Mutating a nanobody against a putative pre-16S rRNA nuclease

The target is a putative bacterial pre-16S rRNA nuclease, possibly just one domain of it. The site combines an exposed strand with neighboring helices and loops, and the binder is a 124-residue nanobody. All structures and binding effects here are computed, not measured.

Target sequence: MRLLGLDYGTRRIGVAVSDELAITAQSLCVIVRKTTAADLDKIAGIARERGVSAIVIGYPRRLDGTEGVECERVMRFAGCLESRCGLPVIVWDERFTTRDAEALLLEADMSRKKRKKVIDRVAAALILQGYMDSIKDTPTASRTGDEDS

Starting nanobody: QVQLQESGGGLVQAGGSLRLSCAASGRTSSIFAMGWFRQAPGKEREFVATVVVSSDYPVYADFVKGRFTLSRDNAKNMVYLQMNSLKPEDTAVYYCGAAGPGMALRSAEGYDYWGQGTQVTVSS

This is the structural model for those sequences.
Amino acid sequence: MRLLGLDYGTRRIGVAVSDELAITAQSLCVIVRKTTAADLDKIAGIARERGVSAIVIGYPRRLDGTEGVECERVMRFAGCLESRCGLPVIVWDERFTTRDAEALLLEADMSRKKRKKVIDRVAAALILQGYMDSIKDTPTASRTGDEDS
Amino acid sequence: QVQLQESGGGLVQAGGSLRLSCAASGRTSSIFAMGWFRQAPGKEREFVATVVVSSDYPVYADFVKGRFTLSRDNAKNMVYLQMNSLKPEDTAVYYCGAAGPGMALRSAEGYDYWGQGTQVTVSS
């Protein structure tokens, strides 16, 4: 089960991919945005090439007075993405991604400016990793190898 | 912990209207999205509509075709589903769901909290 993660920005879309077991996310590339149709075609191509089974897109919670506009754009793009790729699309609240990463970088005694640069470069991977960690934390009851396998 | 309580179901003639309500209580600040799903006898639970609470941006299933409108009252932690031009095919138990840090656009994935459901019956 391989997943694709997206950081949908105004000029760029960050792309990350998981391993086949959806345990670890890694940054893959950055798409320089053009038209919505062209952007969707690029993502659909990557999803097909990598054999992904679902797409995770970040929902931006830290935007200033334009939060409604940027959030609406993310939701519209997610809908188009679902239709174009024929894959499930998960919308993920970025608060649970950026906050964890920033806490770790504070422990490493990084300046505020350096922390922002690191987070911006890996945002898609952090979004995807946040989602993957969350589904591990809500296991189905006792169907696992506890009893047998 | 979030608790959800639906209300507003009932019996209505085809072409009629109903307004469903869902009240959220408990740790409501953790809610990312609230939505409506429905389940007819012998069928799987089906997505109807959802809204991301921070942006008030609704997403609807294709079958809605403008007949239903989802709205919110932030002060009361309420979500409403105004259902117009009802058809017998709309007969189902309607469930309110709430999603934590993320949700799938048009499925129940990511919805961790559910109400008990409210019956909607549309007679021909």

Numbering runs sequentially along each chain, with no antibody scheme. The nanobody's CDR3 pairs its backbone with the target strand from Val89 to Asp93, while CDR1 and CDR2 gather around target Tyr59. Every mutation is in the nanobody, and each step builds on, and is compared with, the best design so far.

The first step puts phenylalanine in place of Leu105, a CDR3 residue that packs against target Ala78, Val89 and Val91 and makes a backbone hydrogen bond with Val89. Computed binding goes down sharply. The ring touches target Met75, Ala78, Gly79 and Val91, but both interactions with Val89 are gone. Its bulk probably pulls this end of the loop off the strand.

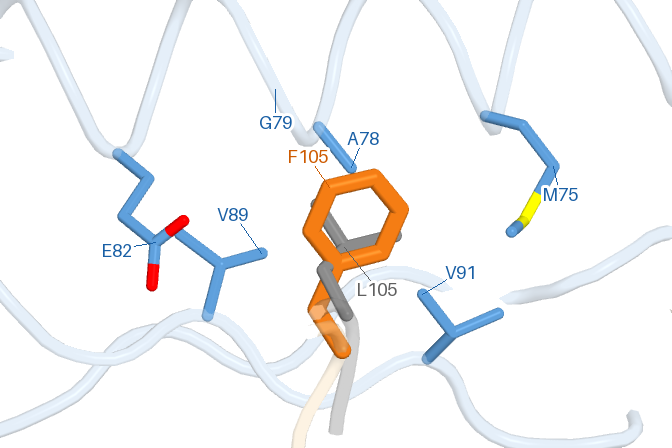
Phenylalanine in place of Leu105 near target Ala78, Val89 and Val91, with the old side chain gray, the new one orange and target residues blue. Throughout, dashed lines are the polar contacts of just the one model drawn; only those that persist from model to model count as bonds in the text.

Next come two CDR2 mutations, alanine in place of Ser54 and phenylalanine in place of Tyr57. The serine hydrogen-bonds to target Tyr59, and the tyrosine rests on the helix at Glu72, Met75 and Arg76. The pair is predicted to destabilize the complex greatly, leaving no reliable binding mode. Each mutation removes a hydroxyl from a partly polar surface, and either loss could be responsible.

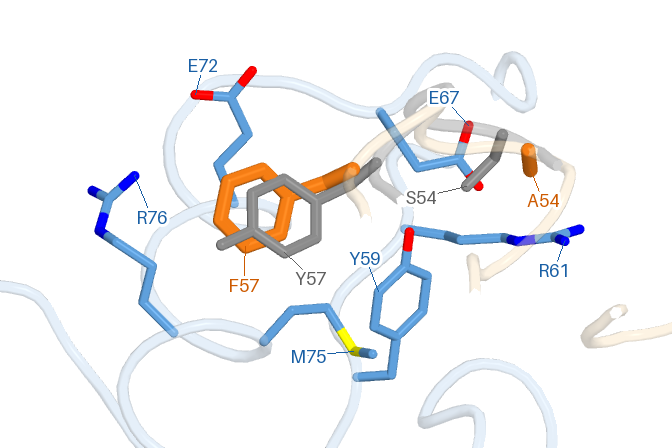
Phenylalanine in place of Tyr57, in the variant with alanine at 54, shown with target Tyr59, Glu72, Met75 and Arg76.

In CDR1, tyrosine goes in place of Phe32, whose ring lies against target Tyr59, Val91 and Asp93. Computed binding falls a long way, and the nanobody cannot be placed with confidence. Only a hydroxyl has been added, so the ring may sit too snugly to accept it.

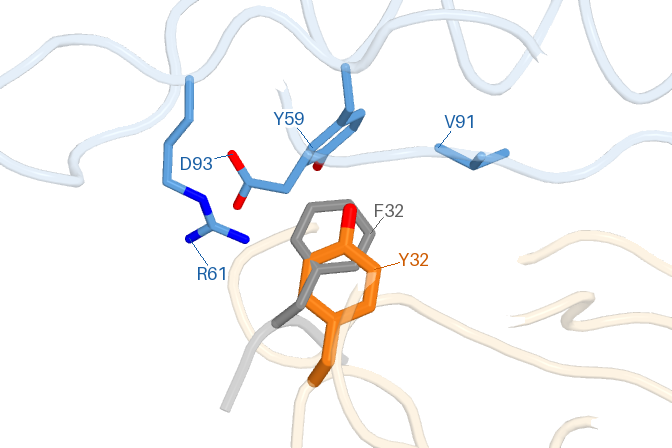
Tyrosine in place of Phe32 beside target Tyr59, Val91 and Asp93.

Back in CDR3, the step is isoleucine in place of Gly102, which only brushes target Val91 and Trp92. This is predicted to destabilize the complex severely, and no dependable structure emerges. Glycine's light contact apparently does not mean there is room for a large, branched side chain.

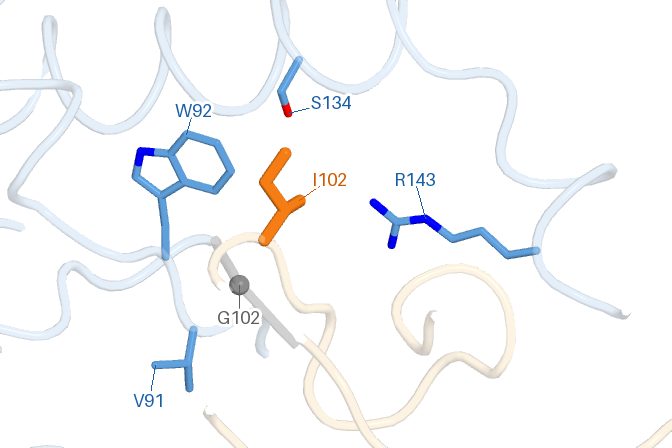
Isoleucine in place of Gly102 near target Val91 and Trp92.

One position along, isoleucine goes in place of Met103, whose backbone hydrogen-bonds with target Val91. Computed binding goes far down, with the docking left uncertain. Both residues are hydrophobic, so shape is the likelier issue: isoleucine branches next to the backbone and has less reach.

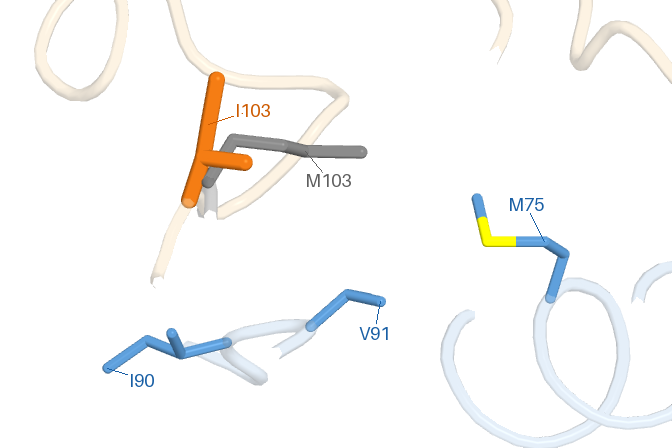
Isoleucine in place of Met103 with target Met75, Ile90 and Val91.

The following step combines arginine in place of Ser54 with glycine in place of Met103, the residues bonded to target Tyr59 and Val91 respectively. Together they are predicted to destabilize the complex strongly, and no convincing arrangement is found. Arginine could crowd CDR2 and glycine could loosen the strand pairing, but the effects cannot be separated.

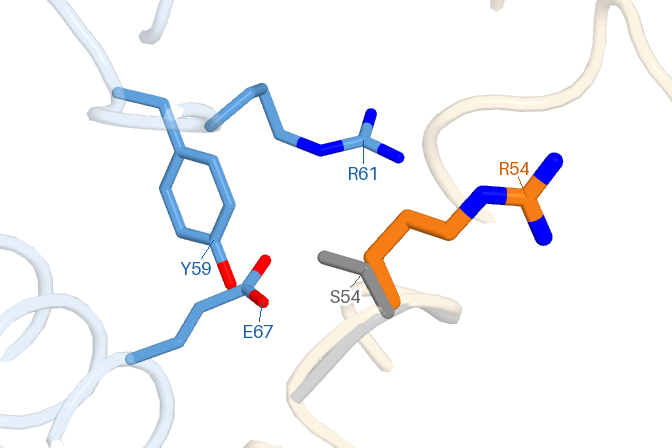
Arginine in place of Ser54 near target Tyr59, Arg61 and Glu67, with the variant overlaid on the earlier design's pose.

Then comes arginine in place of Glu109, a CDR3 residue hydrogen-bonded to target Tyr131. Computed binding stays about level, and the mutation is not kept. Arginine merely grazes target Pro88 and Tyr131. Since the charge is reversed and the bond lost at no clear cost, this position seems peripheral.

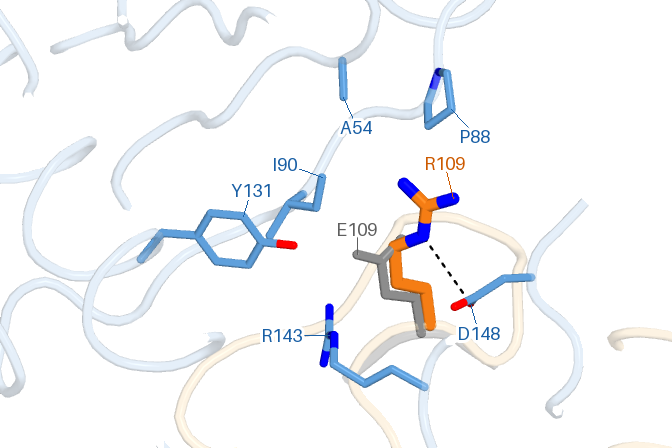
Arginine in place of Glu109 near target Pro88 and Tyr131.

Leucine in place of Tyr57 is tried with proline in place of Ala104. The tyrosine covers target Glu72, Met75 and Arg76, while the alanine lightly touches Val89 and Ile90. There is a large drop in computed binding, and the pose becomes unreliable. Leucine gives up a broad ring and proline constrains the backbone within the paired segment, so either could do the damage.

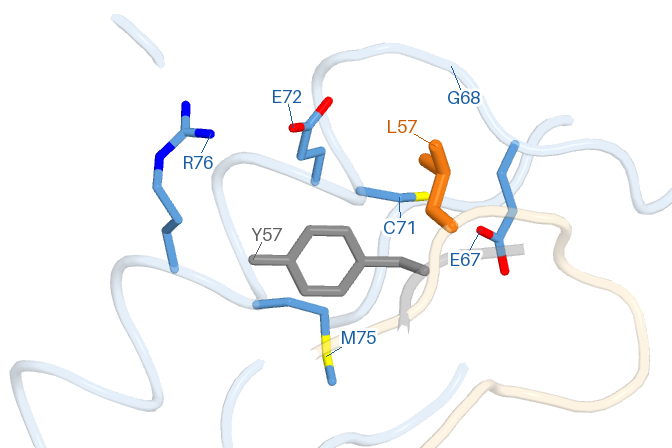
Leucine in place of Tyr57 beside target Glu72, Met75 and Arg76.

Now histidine goes in place of Arg106, the CDR3 residue that packs against target Glu82 and forms a salt bridge with it. The mutation is predicted to destabilize the complex heavily, with no trustworthy placement. Histidine is shorter and mostly uncharged at neutral pH, so it probably cannot sustain the ion pair.

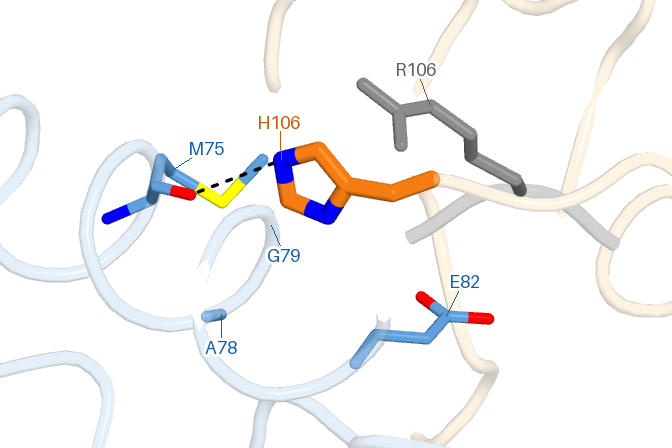
Histidine in place of Arg106 near target Ala78, Gly79 and Glu82.

Another step pairs proline in place of Gly102 with threonine in place of Leu105. The glycine skims target Val91 and Trp92, and the leucine sits among Ala78, Val89 and Val91. Computed binding goes down steeply, and the model settles on no clear binding mode. Proline may distort the loop, and threonine is small and polar for that hydrophobic patch, but neither is tested alone.

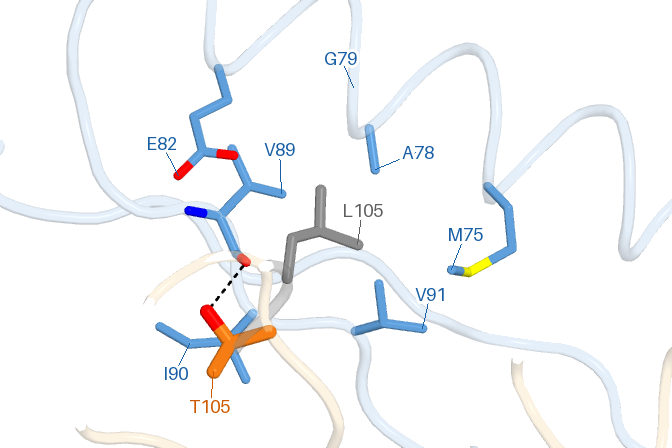
Threonine in place of Leu105 with target Ala78, Val89 and Val91.

Tyrosine in place of Ser54 comes next, along with valine in place of Pro101. The serine bonds to target Tyr59, while the CDR3 proline lies against Trp92 and Phe96 and makes a backbone hydrogen bond with Asp93. This combination is predicted to destabilize the complex by a wide margin, and its geometry is uncertain. Proline's rigidity and fit against aromatic rings may be missed, though added bulk at 54 could equally be the cause.

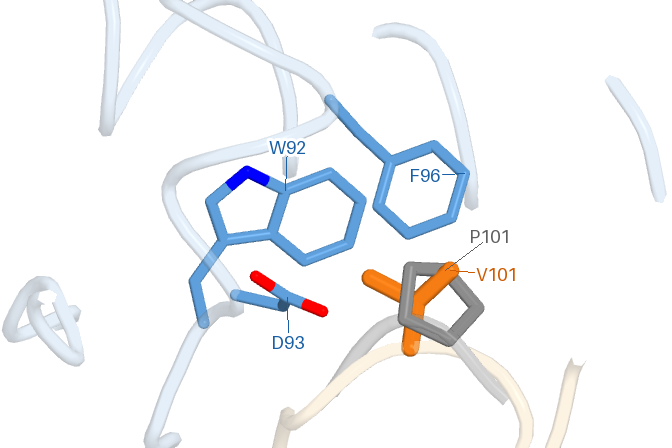
Valine in place of Pro101 near target Trp92, Asp93 and Phe96, with the variant overlaid on the earlier design's pose.

In CDR2, isoleucine goes in place of Val52, which contacts target Tyr59 and Met75. Computed binding is essentially unchanged, so valine stays. Isoleucine meets the same residues, suggesting that the extra carbon fits but adds little.

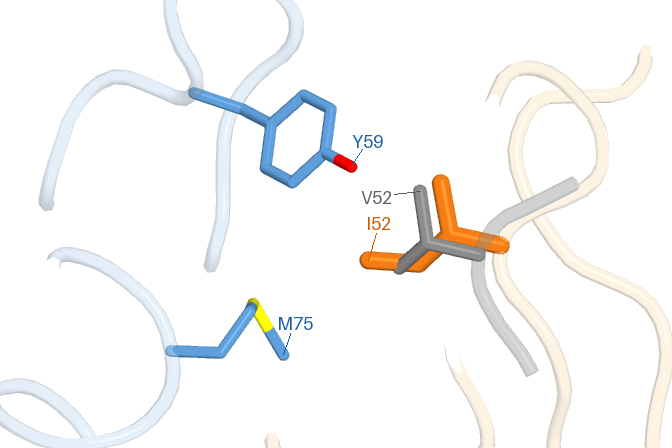
Isoleucine in place of Val52 beside target Tyr59 and Met75.

The next mutation is glutamine in place of Met103, where the backbone pairs with target Val91. Computed binding goes down drastically, and no credible pose remains. Glutamine is close to methionine in length, but its polar amide probably suits the hydrophobic surroundings of target Met75 and Val91 poorly.

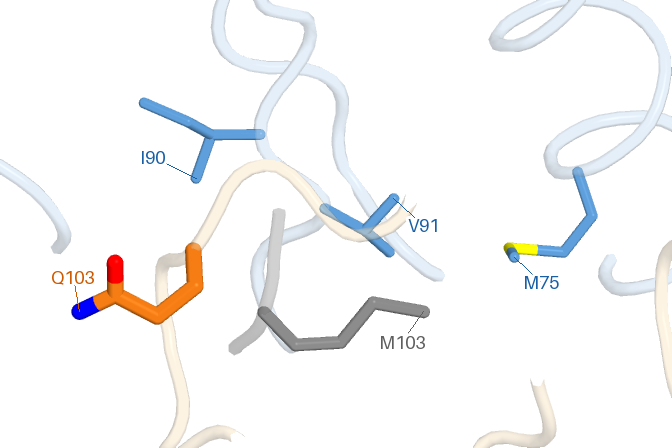
Glutamine in place of Met103 with target Met75, Ile90 and Val91.

Then alanine goes in place of Gly102, with its faint contact to target Val91 and Trp92. This is predicted to stabilize the complex, and the variant becomes the best design so far. Alanine packs against target Trp92 and Tyr131. A methyl group seems to fill a small gap that isoleucine overfills, and it may also make the loop less flexible.

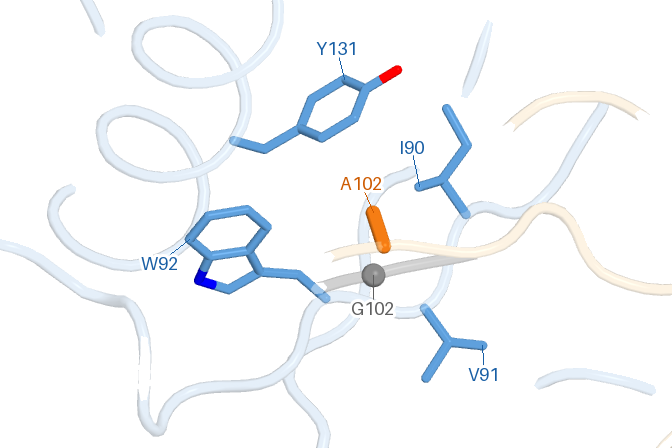
Alanine in place of Gly102 near target Trp92 and Tyr131.

With Ala102 present, phenylalanine goes in place of Met103, which now packs on target Val91 as well as bonding to its backbone. Computed binding goes up, and the mutation is carried forward. The ring keeps both interactions and reaches target Met75. Elsewhere, nanobody Phe32 gains contact with target Trp92, while nanobody Val52 loses Met75. A flat, far-reaching hydrophobic group appears to span strand and helix in a way that branched isoleucine and polar glutamine cannot.

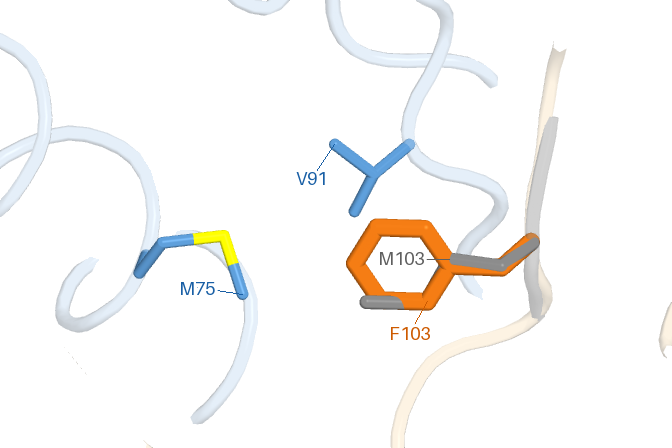
Phenylalanine in place of Met103 with target Met75 and Val91.

The next step has threonine in place of Ala104 and arginine in place of Tyr113, both in CDR3. The alanine just reaches target Val89 and Ile90, and the tyrosine has no persistent target contact. The pair is predicted to stabilize the complex, and both are kept. Threonine only grazes target Pro88, Val89 and Ile90, arginine makes no lasting contact, and nanobody Leu105 now also packs against target Glu82. Threonine's preference for extended backbones might help, but the contacts do not explain the gain or show which mutation supplies it.

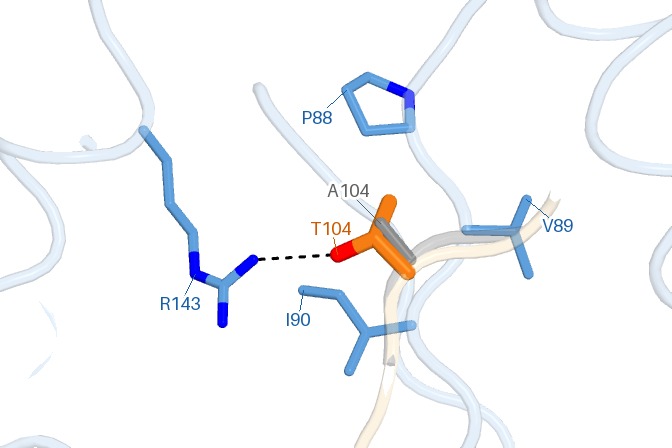
Threonine in place of Ala104 near target Pro88, Val89 and Ile90.

Glycine in place of Ser55 is then combined with tryptophan in place of Thr104. By now the CDR2 serine only brushes target Tyr59 and Glu67, and the threonine is similarly loose against Pro88, Val89 and Ile90. Computed binding hardly moves, and neither mutation is adopted. Glycine keeps the same light contacts, while tryptophan packs on target Pro88 and Ile90. That packing may be worth little, or the glycine may offset it.

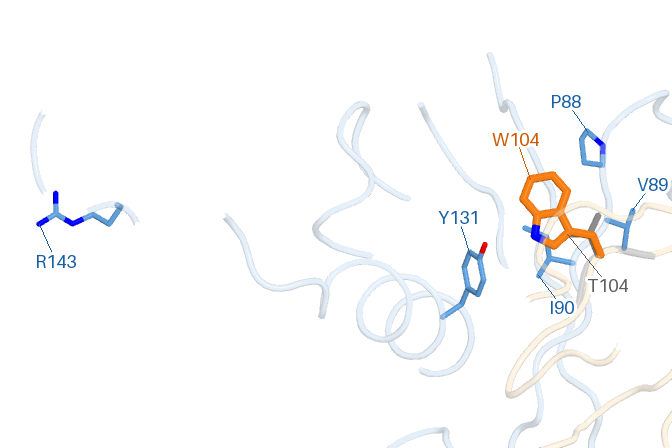
Tryptophan in place of Thr104 beside target Pro88, Val89 and Ile90.

Serine is tried in place of Phe103, which packs against target Met75 and Val91 and shares a backbone hydrogen bond with Val91. This is predicted to destabilize the complex greatly, so phenylalanine stays. The backbone bond survives, but the packing disappears and the nanobody shifts. Its Phe32 loses target Trp92 and its Leu105 loses Ala78 and Glu82, although its Ser55 regains a hydrogen bond to Tyr59. The ring evidently helps seat the surrounding interface, which backbone pairing alone seems unable to do.

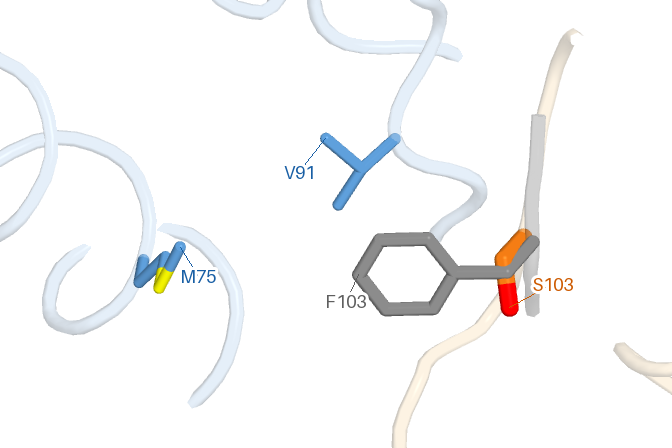
Serine in place of Phe103 with target Met75 and Val91.

The best design overall carries Ala102, Phe103, Thr104 and Arg113. Its computed binding is far above that of the start, and its interface is predicted with confidence.

Final nanobody: QVQLQESGGGLVQAGGSLRLSCAASGRTSSIFAMGWFRQAPGKEREFVATVVVSSDYPVYADFVKGRFTLSRDNAKNMVYLQMNSLKPEDTAVYYCGAAGPAFTLRSAEGYDRWGQGTQVTVSS

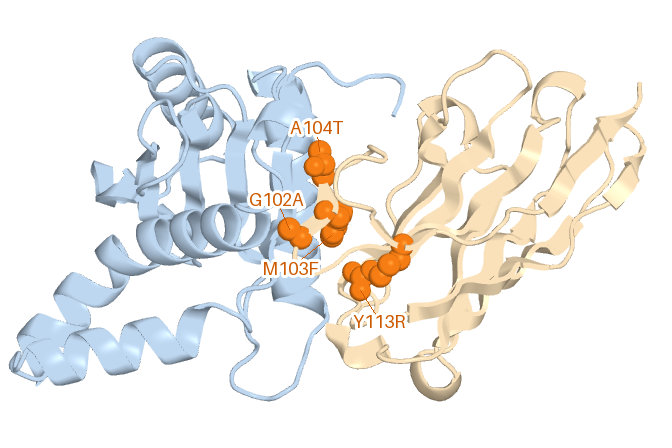
The final complex, with the target pale blue, the nanobody pale orange and the side chains that differ from the start as orange spheres.

For this target, the predictions favor a CDR3 that pairs with the exposed strand, with nanobody Pro101, Phe103 and Leu105 bonding to the backbone of target Asp93, Val91 and Val89. Along it they favor closely sized hydrophobic side chains: alanine at 102 against target Trp92 and Tyr131, phenylalanine at 103 across Met75 and Val91, and leucine at 105 by Ala78 and Val89. Nanobody Arg106 supplies a long, positive partner for target Glu82, and Phe32 a plain aromatic ring against Tyr59, Val91, Trp92 and Asp93.

Nanobody Pro101, Ser54 and Tyr57, the last ending up against target Gly68 and Glu72, are sensible to retain, though they were only changed in pairs. Positions 52, 55, 104 and 109 look more tolerant. The predictions argue against a large branched residue at 102, isoleucine or a polar residue at 103, phenylalanine at 105, histidine at 106 and an added hydroxyl at 32.